Mutating a nanobody against a bacterial DUF4180 domain-containing protein

The target was a bacterial DUF4180 domain-containing protein: MSTERHDPDRVLHLDPAGPLVSTSDDTSDLIGDAWANARDTVAVPVARLDPRFFDLASGFAGAVAQKFVNYRIRLAVVGDVTAYESASRAFRDWVRESNRGDHVWFVADEAALAERLRG

The starting nanobody, numbered sequentially along its chain, was: QVQLVESGGGLVQPGGSLRLSCAASGRTSSLSSIPVLAWFRQAPGQGLEAVATILIEDGSTYYADSVKGRFTISRDNSKNTLYLQMNSLRAEDTAVYYCAALVDDSSFSIYWGQGTLVTVSS

Here is the predicted structure of the unmutated complex.
Amino acid sequence: MSTERHDPDRVLHLDPAGPLVSTSDDTSDLIGDAWANARDTVAVPVARLDPRFFDLASGFAGAVAQKFVNYRIRLAVVGDVTAYESASRAFRDWVRESNRGDHVWFVADEAALAERLRG
Amino acid sequence: QVQLVESGGGLVQPGGSLRLSCAASGRTSSLSSIPVLAWFRQAPGQGLEAVATILIEDGSTYYADSVKGRFTISRDNSKNTLYLQMNSLRAEDTAVYYCAALVDDSSFSIYWGQGTLVTVSS
Repeated sequence: MSTERHDPDRVLHLDPAGPLVSTSDDTSDLIGDAWANARDTVAVPVARLDPRFFDLASGFAGAVAQKFVNYRIRLAVVGDVTAYESASRAFRDWVRESNRGDHVWFVADEAALAERLRG
Repeated sequence: QVQLVESGGGLVQPGGSLRLSCAASGRTSSLSSIPVLAWFRQAPGQGLEAVATILIEDGSTYYADSVKGRFTISRDNSKNTLYLQMNSLRAEDTAVYYCAALVDDSSFSIYWGQGTLVTVSS
């Protein structure tokens, strides 16, 4: 029996005003909360991400993304990342490639996320 | 391949307690190596609801708001068994309870038990 229904309530939405997601433990907490509440997607506002996420050389984004994939939870980064895309071709390419798949999504706002989940 | 078998369900009065067990078996069934163990429930005519989760990584536990403070997930690796202790039971806790395991194999498969019925009724 699968918890993966086409239910818009399957998203765990983080409050933009909360603390930064900056450690492996922070990532594990989001994943555990998603599982305990039958969420298959965690929507993380740009303001909630440690700045290392946007510096690919730090390795932070890769580690976060891989953990979400391994635990069967989609990561949705919500907000404006255009400044980071303009500053780094590698980051822009990663956003483009991620958005072609179903594991990590970059969306401009919550409305865009909702639209993408519909289809 | 992992097989999960729930037990311990039954009829109980409101305010009562019940302990569910989920015994793991199969070729790669050690609970100490399973990344996520969880309990879900489904009331008649309702969708599947998450109840409690434990991550093997650090043993952290997570609970749905509806059961927080009343239910406790735990495991006994020597008995290869996952538990759900349910206290202060309410009529709305009536459901079939399922255990689930996310297994660290090449596809990160989720295995489910057959369920055990809990009825909370005066």

Binding was never measured, and every structure and outcome here is a computed prediction.

The first mutant changed the binder's phenylalanine 108 to leucine. This CDR3 residue had rested against the target's Asn70 and Arg72, with a backbone hydrogen bond to the latter. From what the model said, the mutation likely had no effect on binding, and the starting design remained the incumbent. The mutant could not be placed reliably, so its contacts offered no explanation.

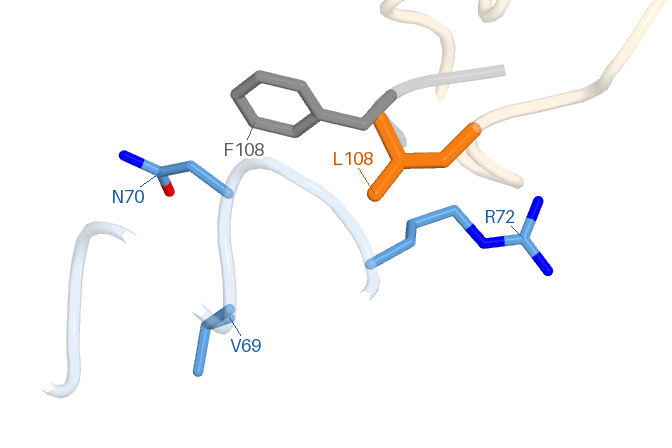
Phenylalanine 108 (gray) to leucine (orange), with the target's Val69, Asn70 and Arg72 in blue. Dashes in these pictures mark polar contacts in a single prediction; the description keeps to bonds found in a majority of the models.

The second mutant took the same phenylalanine 108 to threonine. This was expected to weaken binding and was dropped. Its pose was also uncertain, but a polar, beta-branched residue may have suited this stretch of loop less well than phenylalanine or leucine.

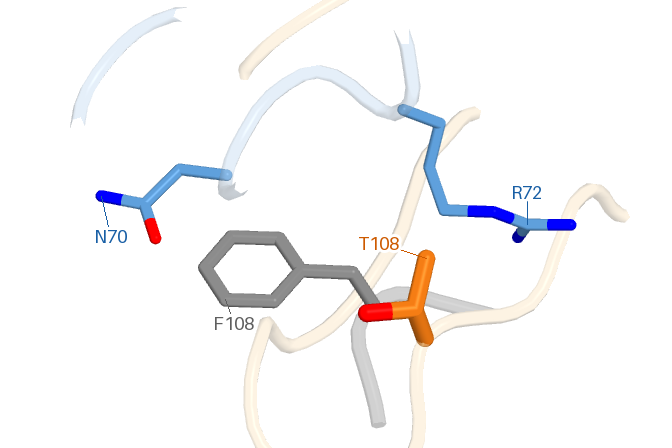
Phenylalanine 108 to threonine, overlaid on the earlier pose beside the target's Asn70 and Arg72.

Next came valine 36 to leucine in CDR1, where the valine touched the target's Trp35 and Tyr71. The leucine variant gained a great deal of predicted affinity and became the incumbent. Leu36 met the same two aromatic residues, so its longer reach probably filled the space against them more snugly.

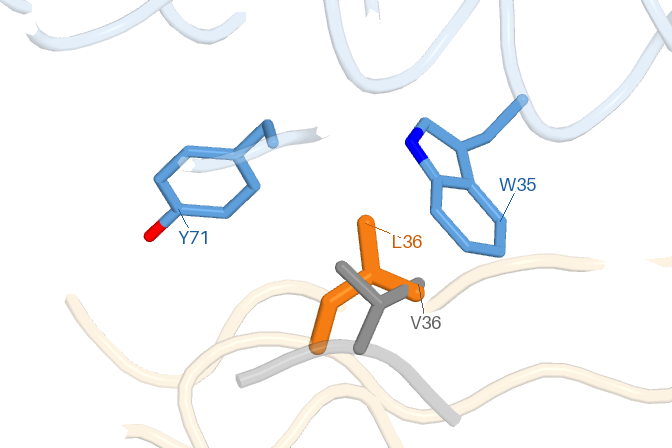
Valine 36 to leucine, with the target's Trp35 and Tyr71.

Changing the new leucine 36 to isoleucine offered those rings an isomer. What came of it was a steep decline in modelled binding, and leucine stayed. No trustworthy pose emerged, but isoleucine and valine both branch at the beta carbon, which suggested that leucine's shape mattered beyond its hydrophobicity.

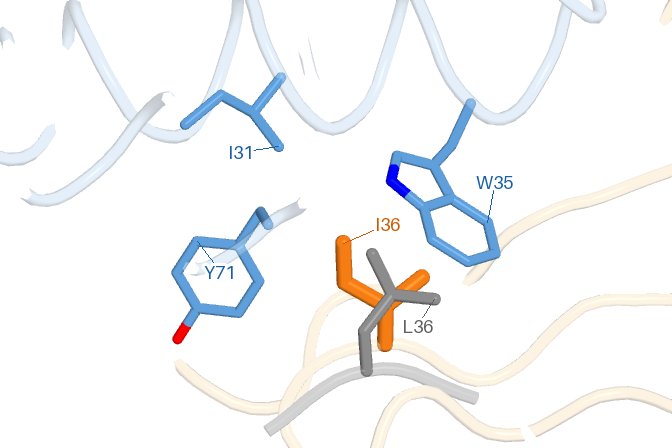
Leucine 36 to isoleucine, with the target's Ile31, Trp35 and Tyr71.

In CDR2, glutamate 57 to aspartate shortened a residue that made a salt bridge to the target's Lys67, hydrogen-bonded to its Ser28 and lay near its similarly charged Asp25. By the model's account this likely diminished binding, so glutamate was retained. Asp57 kept both bonds and escaped Asp25, while the binder's Ala50 lost contact with the target's Asn37. Holding those bonds with a shorter side chain may have shifted the binder.

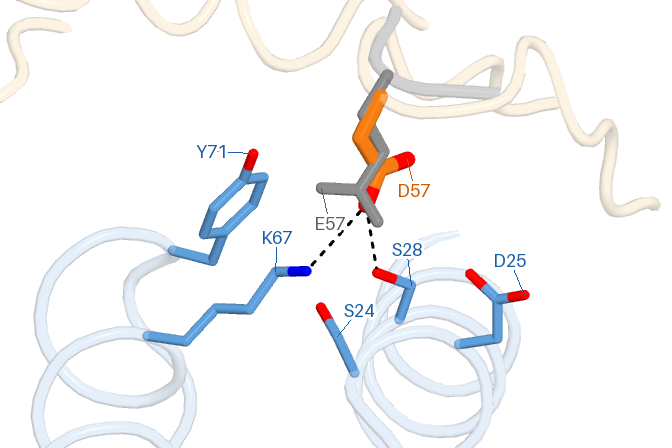
Glutamate 57 to aspartate, with the target's Asp25, Ser28 and Lys67.

The binder's alanine 38, a CDR1 residue that only grazed the target's Trp35, was then changed to tryptophan. The mutation was expected to weaken binding severely and was discarded. There was no dependable structure, though an indole may simply have been too bulky for the space.

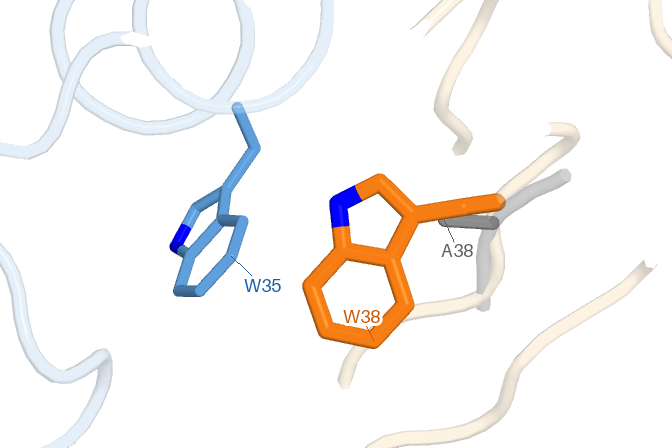
Alanine 38 to tryptophan in the binder, beside the target's Trp35.

Leucine 102 to arginine put a charge on a CDR3 position that lay against the target's Tyr71. This variant lost much of its predicted affinity, and the incumbent stood. Its contacts could not be assigned, but partly burying a charge in a hydrophobic patch would plausibly be costly.

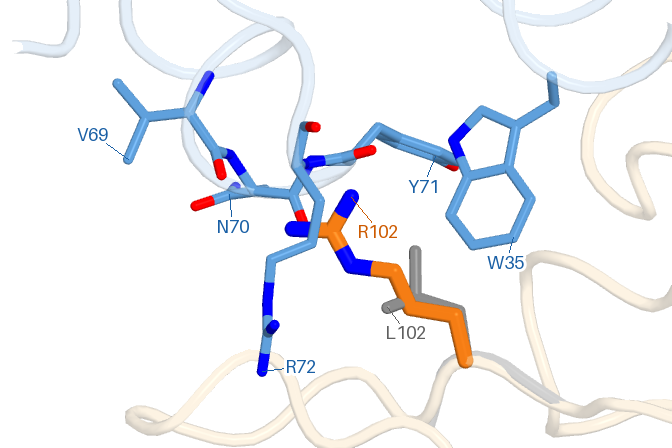
Leucine 102 to arginine, superimposed on the earlier pose with the target's Trp35, Tyr71 and Arg72.

Tyrosine 62 to lysine replaced a CDR2 ring that covered the target's Asp29, Gly32 and Asp33 and hydrogen-bonded to Asp29. The computed result was a large decline in binding, and tyrosine stayed. Lys62 touched the same residues and even formed salt bridges to both aspartates, although the binder's Ala50 again parted from the target's Asn37. Presumably those ion pairs could not replace a flat ring lying over the helix at a glycine.

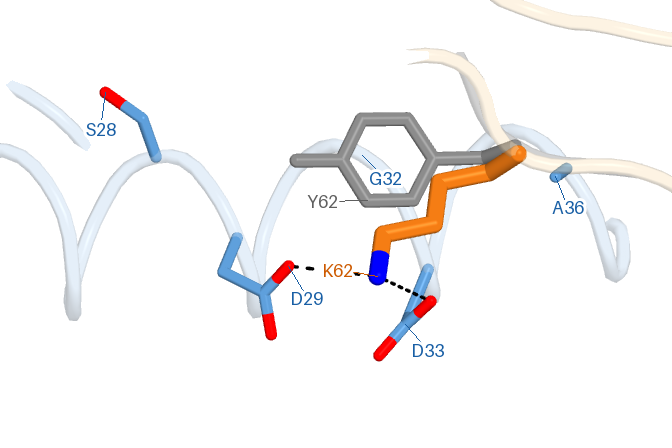
Tyrosine 62 to lysine, with the target's Asp29, Gly32 and Asp33.

Also in CDR2, threonine 53 to leucine enlarged a residue seated against the target's Trp35 and Ala36. The model indicated that this likely diminished binding, and it was not kept. Leu53 had the same partners, but contacts moved elsewhere. The binder's Ala50 left the target's Asn37 and Ala38, its Tyr62 traded contact with the target's Asp33 for a hydrogen bond to the Ser28 backbone, and its Leu102 reached the target's Arg72. The extra bulk seemed to have tilted the binder.

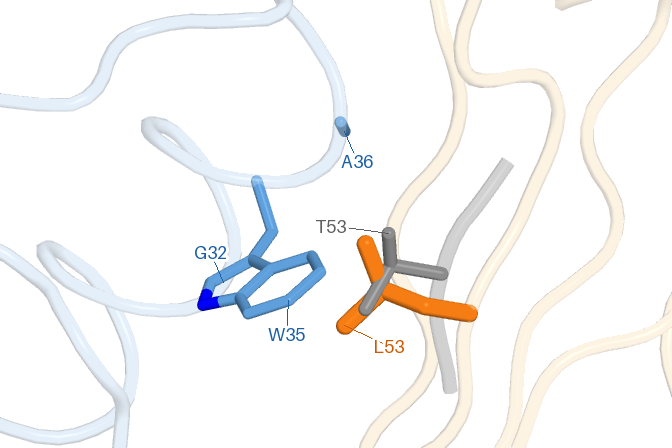
Threonine 53 to leucine, with the target's Gly32, Trp35 and Ala36.

Leucine 102 to histidine returned to the binder position facing the target's Tyr71. It was expected to weaken binding greatly and was set aside. The pose was unresolved, but a polar ring, like arginine, was probably a poor substitute for an aliphatic contact.

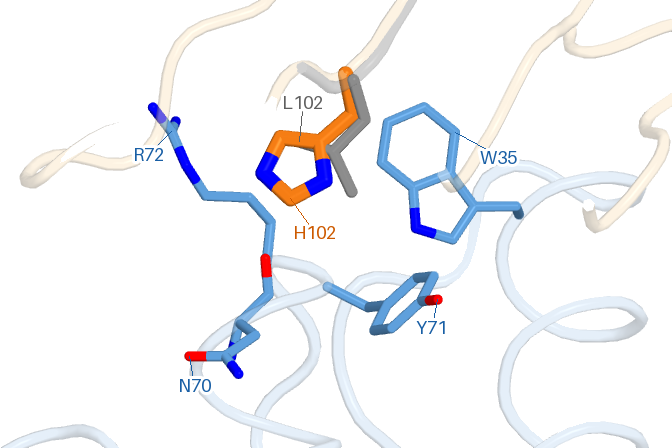
Leucine 102 to histidine, overlaid on the earlier pose with the target's Trp35, Tyr71 and Arg72.

Tyrosine 62 to serine kept a hydroxyl but removed the ring that spanned the target's Asp29, Gly32 and Asp33. The serine variant was predicted to lose affinity heavily and went no further. The model could not settle on a placement; serine was likely too short to reproduce either the packing or the hydrogen bond.

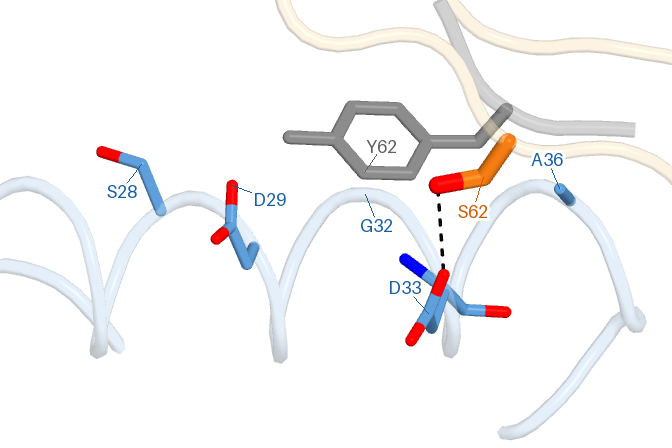
Tyrosine 62 to serine, with the target's Asp29, Gly32 and Asp33.

Aspartate 58 to threonine altered a CDR2 residue that sat close to the target's Asp25. Introducing it gave an improvement in predicted binding, and it joined Leu36 in the incumbent. Thr58 only brushed the target's Asp25 and Ser28, so the gain probably came from removing repulsion between two carboxylates.

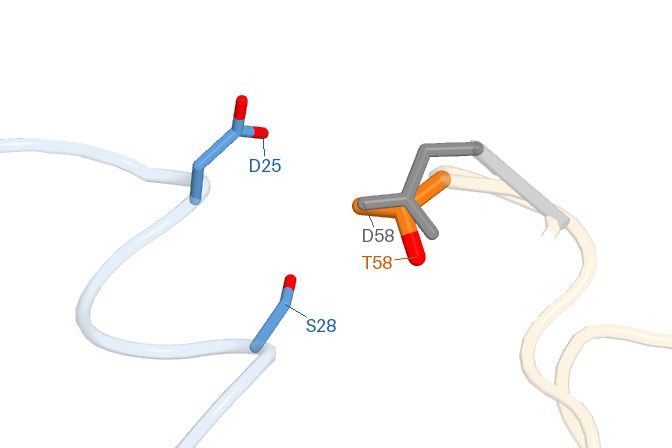
Aspartate 58 to threonine, with the target's Asp25 and Ser28.

Tyrosine 62 to serine was then repeated on this new background, where the tyrosine still engaged the target's Asp29, Gly32 and Asp33. From what the model said, it likely diminished binding sharply, and it was again rejected. Once more there was no reliable pose. Removing the charge at binder position 58 had apparently not made the ring dispensable.

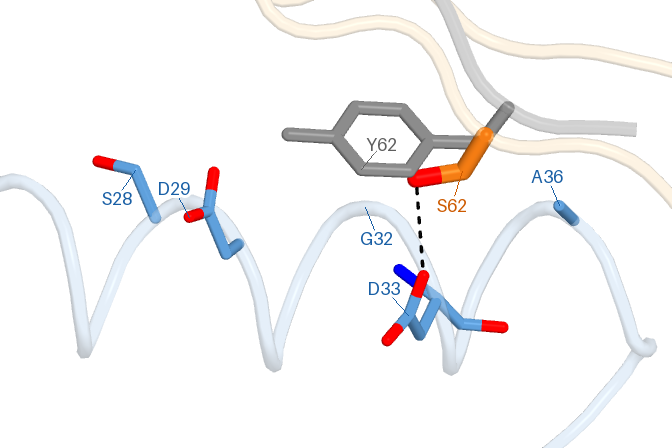
Tyrosine 62 to serine in the Thr58 binder, with the target's Asp29, Gly32 and Asp33.

Leucine 102 to lysine swapped the binder side chain resting on the target's Tyr71 for a flexible amine. This was expected to weaken binding substantially, so leucine remained. No contacts could be trusted, but with arginine and histidine the result pointed to a need for a nonpolar residue.

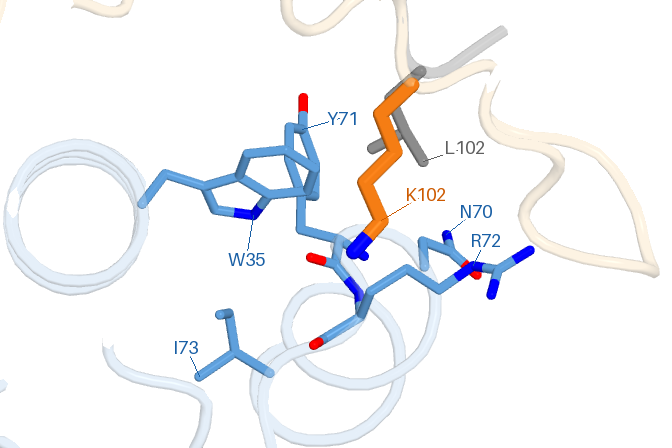
Leucine 102 to lysine, superimposed on the earlier pose with the target's Trp35, Tyr71 and Arg72.

Leucine 55 to asparagine changed a CDR2 residue that touched the target's Ser28 and Tyr71. The variant suffered a large loss of computed affinity and was not carried forward. Its placement was uncertain, but since the two side chains are similarly shaped, lost hydrophobic contact was the likeliest cause.

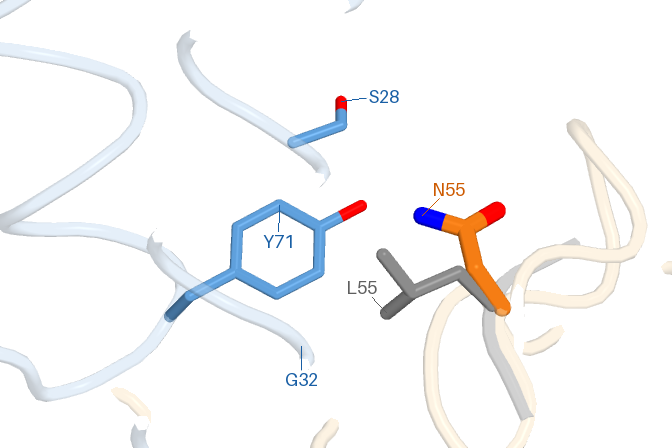
Leucine 55 to asparagine, overlaid on the earlier pose with the target's Ser28, Gly32 and Tyr71.

In CDR1, proline 35 to leucine replaced another neighbour of the target's Tyr71. What followed was an improvement in modelled binding, and this mutant became the incumbent. Leu35 still lay on Tyr71, and the binder's Leu102 picked up the target's Trp35 and Arg72. Meanwhile the binder's Glu57 gave up hydrogen bonds to the target's Ser24 and Ser28 and moved clear of its Asp25. A larger side chain or a freer backbone may have let the hydrophobic cluster settle more closely.

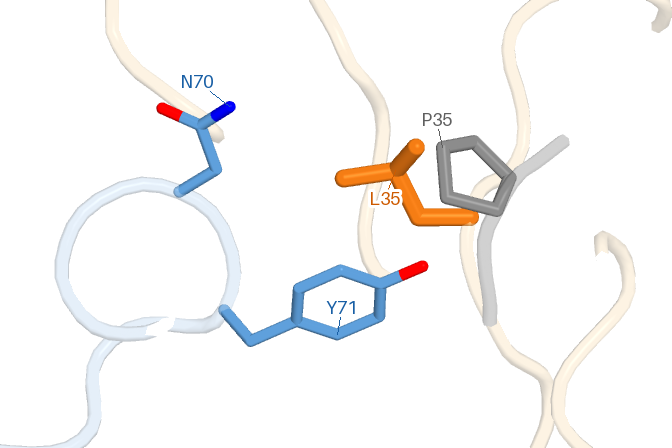
Proline 35 to leucine, with the target's Asn70 and Tyr71.

Phenylalanine 108 to glycine removed the side chain from a binder residue that contacted the target's Asn70 and made a backbone hydrogen bond to its Arg72. According to the model, this likely left binding about the same, and the incumbent kept its phenylalanine. Gly108 lost the Asn70 contact but preserved the hydrogen bond, suggesting that the ring contributed little.

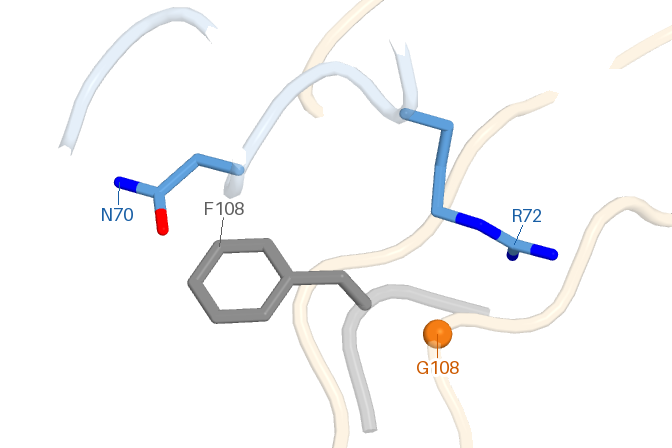
Phenylalanine 108 to glycine, with the target's Asn70 and Arg72.

The best design combined proline 35 to leucine, valine 36 to leucine and aspartate 58 to threonine. Its interface was modelled with confidence, and it was predicted to bind far better than the starting nanobody.

Its sequence was: QVQLVESGGGLVQPGGSLRLSCAASGRTSSLSSILLLAWFRQAPGQGLEAVATILIETGSTYYADSVKGRFTISRDNSKNTLYLQMNSLRAEDTAVYYCAALVDDSSFSIYWGQGTLVTVSS

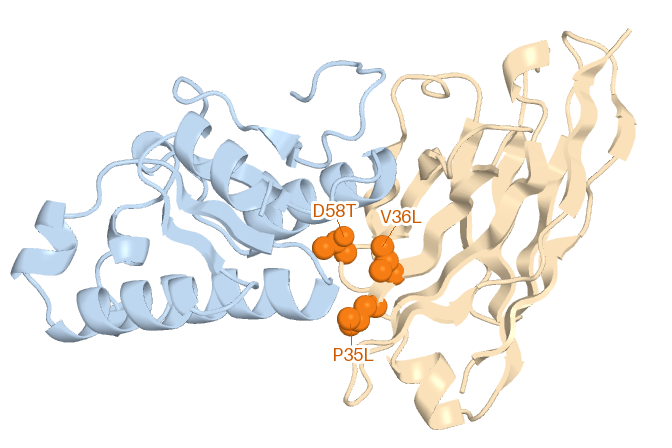
The final complex, with the target in pale blue, the binder in pale orange and the mutated side chains as orange spheres.

Overall, the predictions favored a binder that covered the target's Trp35 and Tyr71 with well-fitted hydrophobic side chains. Leucines at binder positions 35, 36, 55 and 102 gathered around Tyr71, and those at 36 and 102 also met Trp35, alongside the binder's untested Phe40 and Ile110. Position 62 did best with tyrosine lying over the target's Gly32 and bonding to its Asp29, and position 57 preferred glutamate to aspartate opposite the target's Lys67. Position 58 was better as neutral threonine, while 108 tolerated leucine or glycine, though not threonine.

The things to avoid in the binder, by these predictions, were polar or charged residues at 55 and 102, beta branching at 36, added bulk at 38 and 53, a negative charge at 58, and giving up the ring at 62, even in exchange for salt bridges.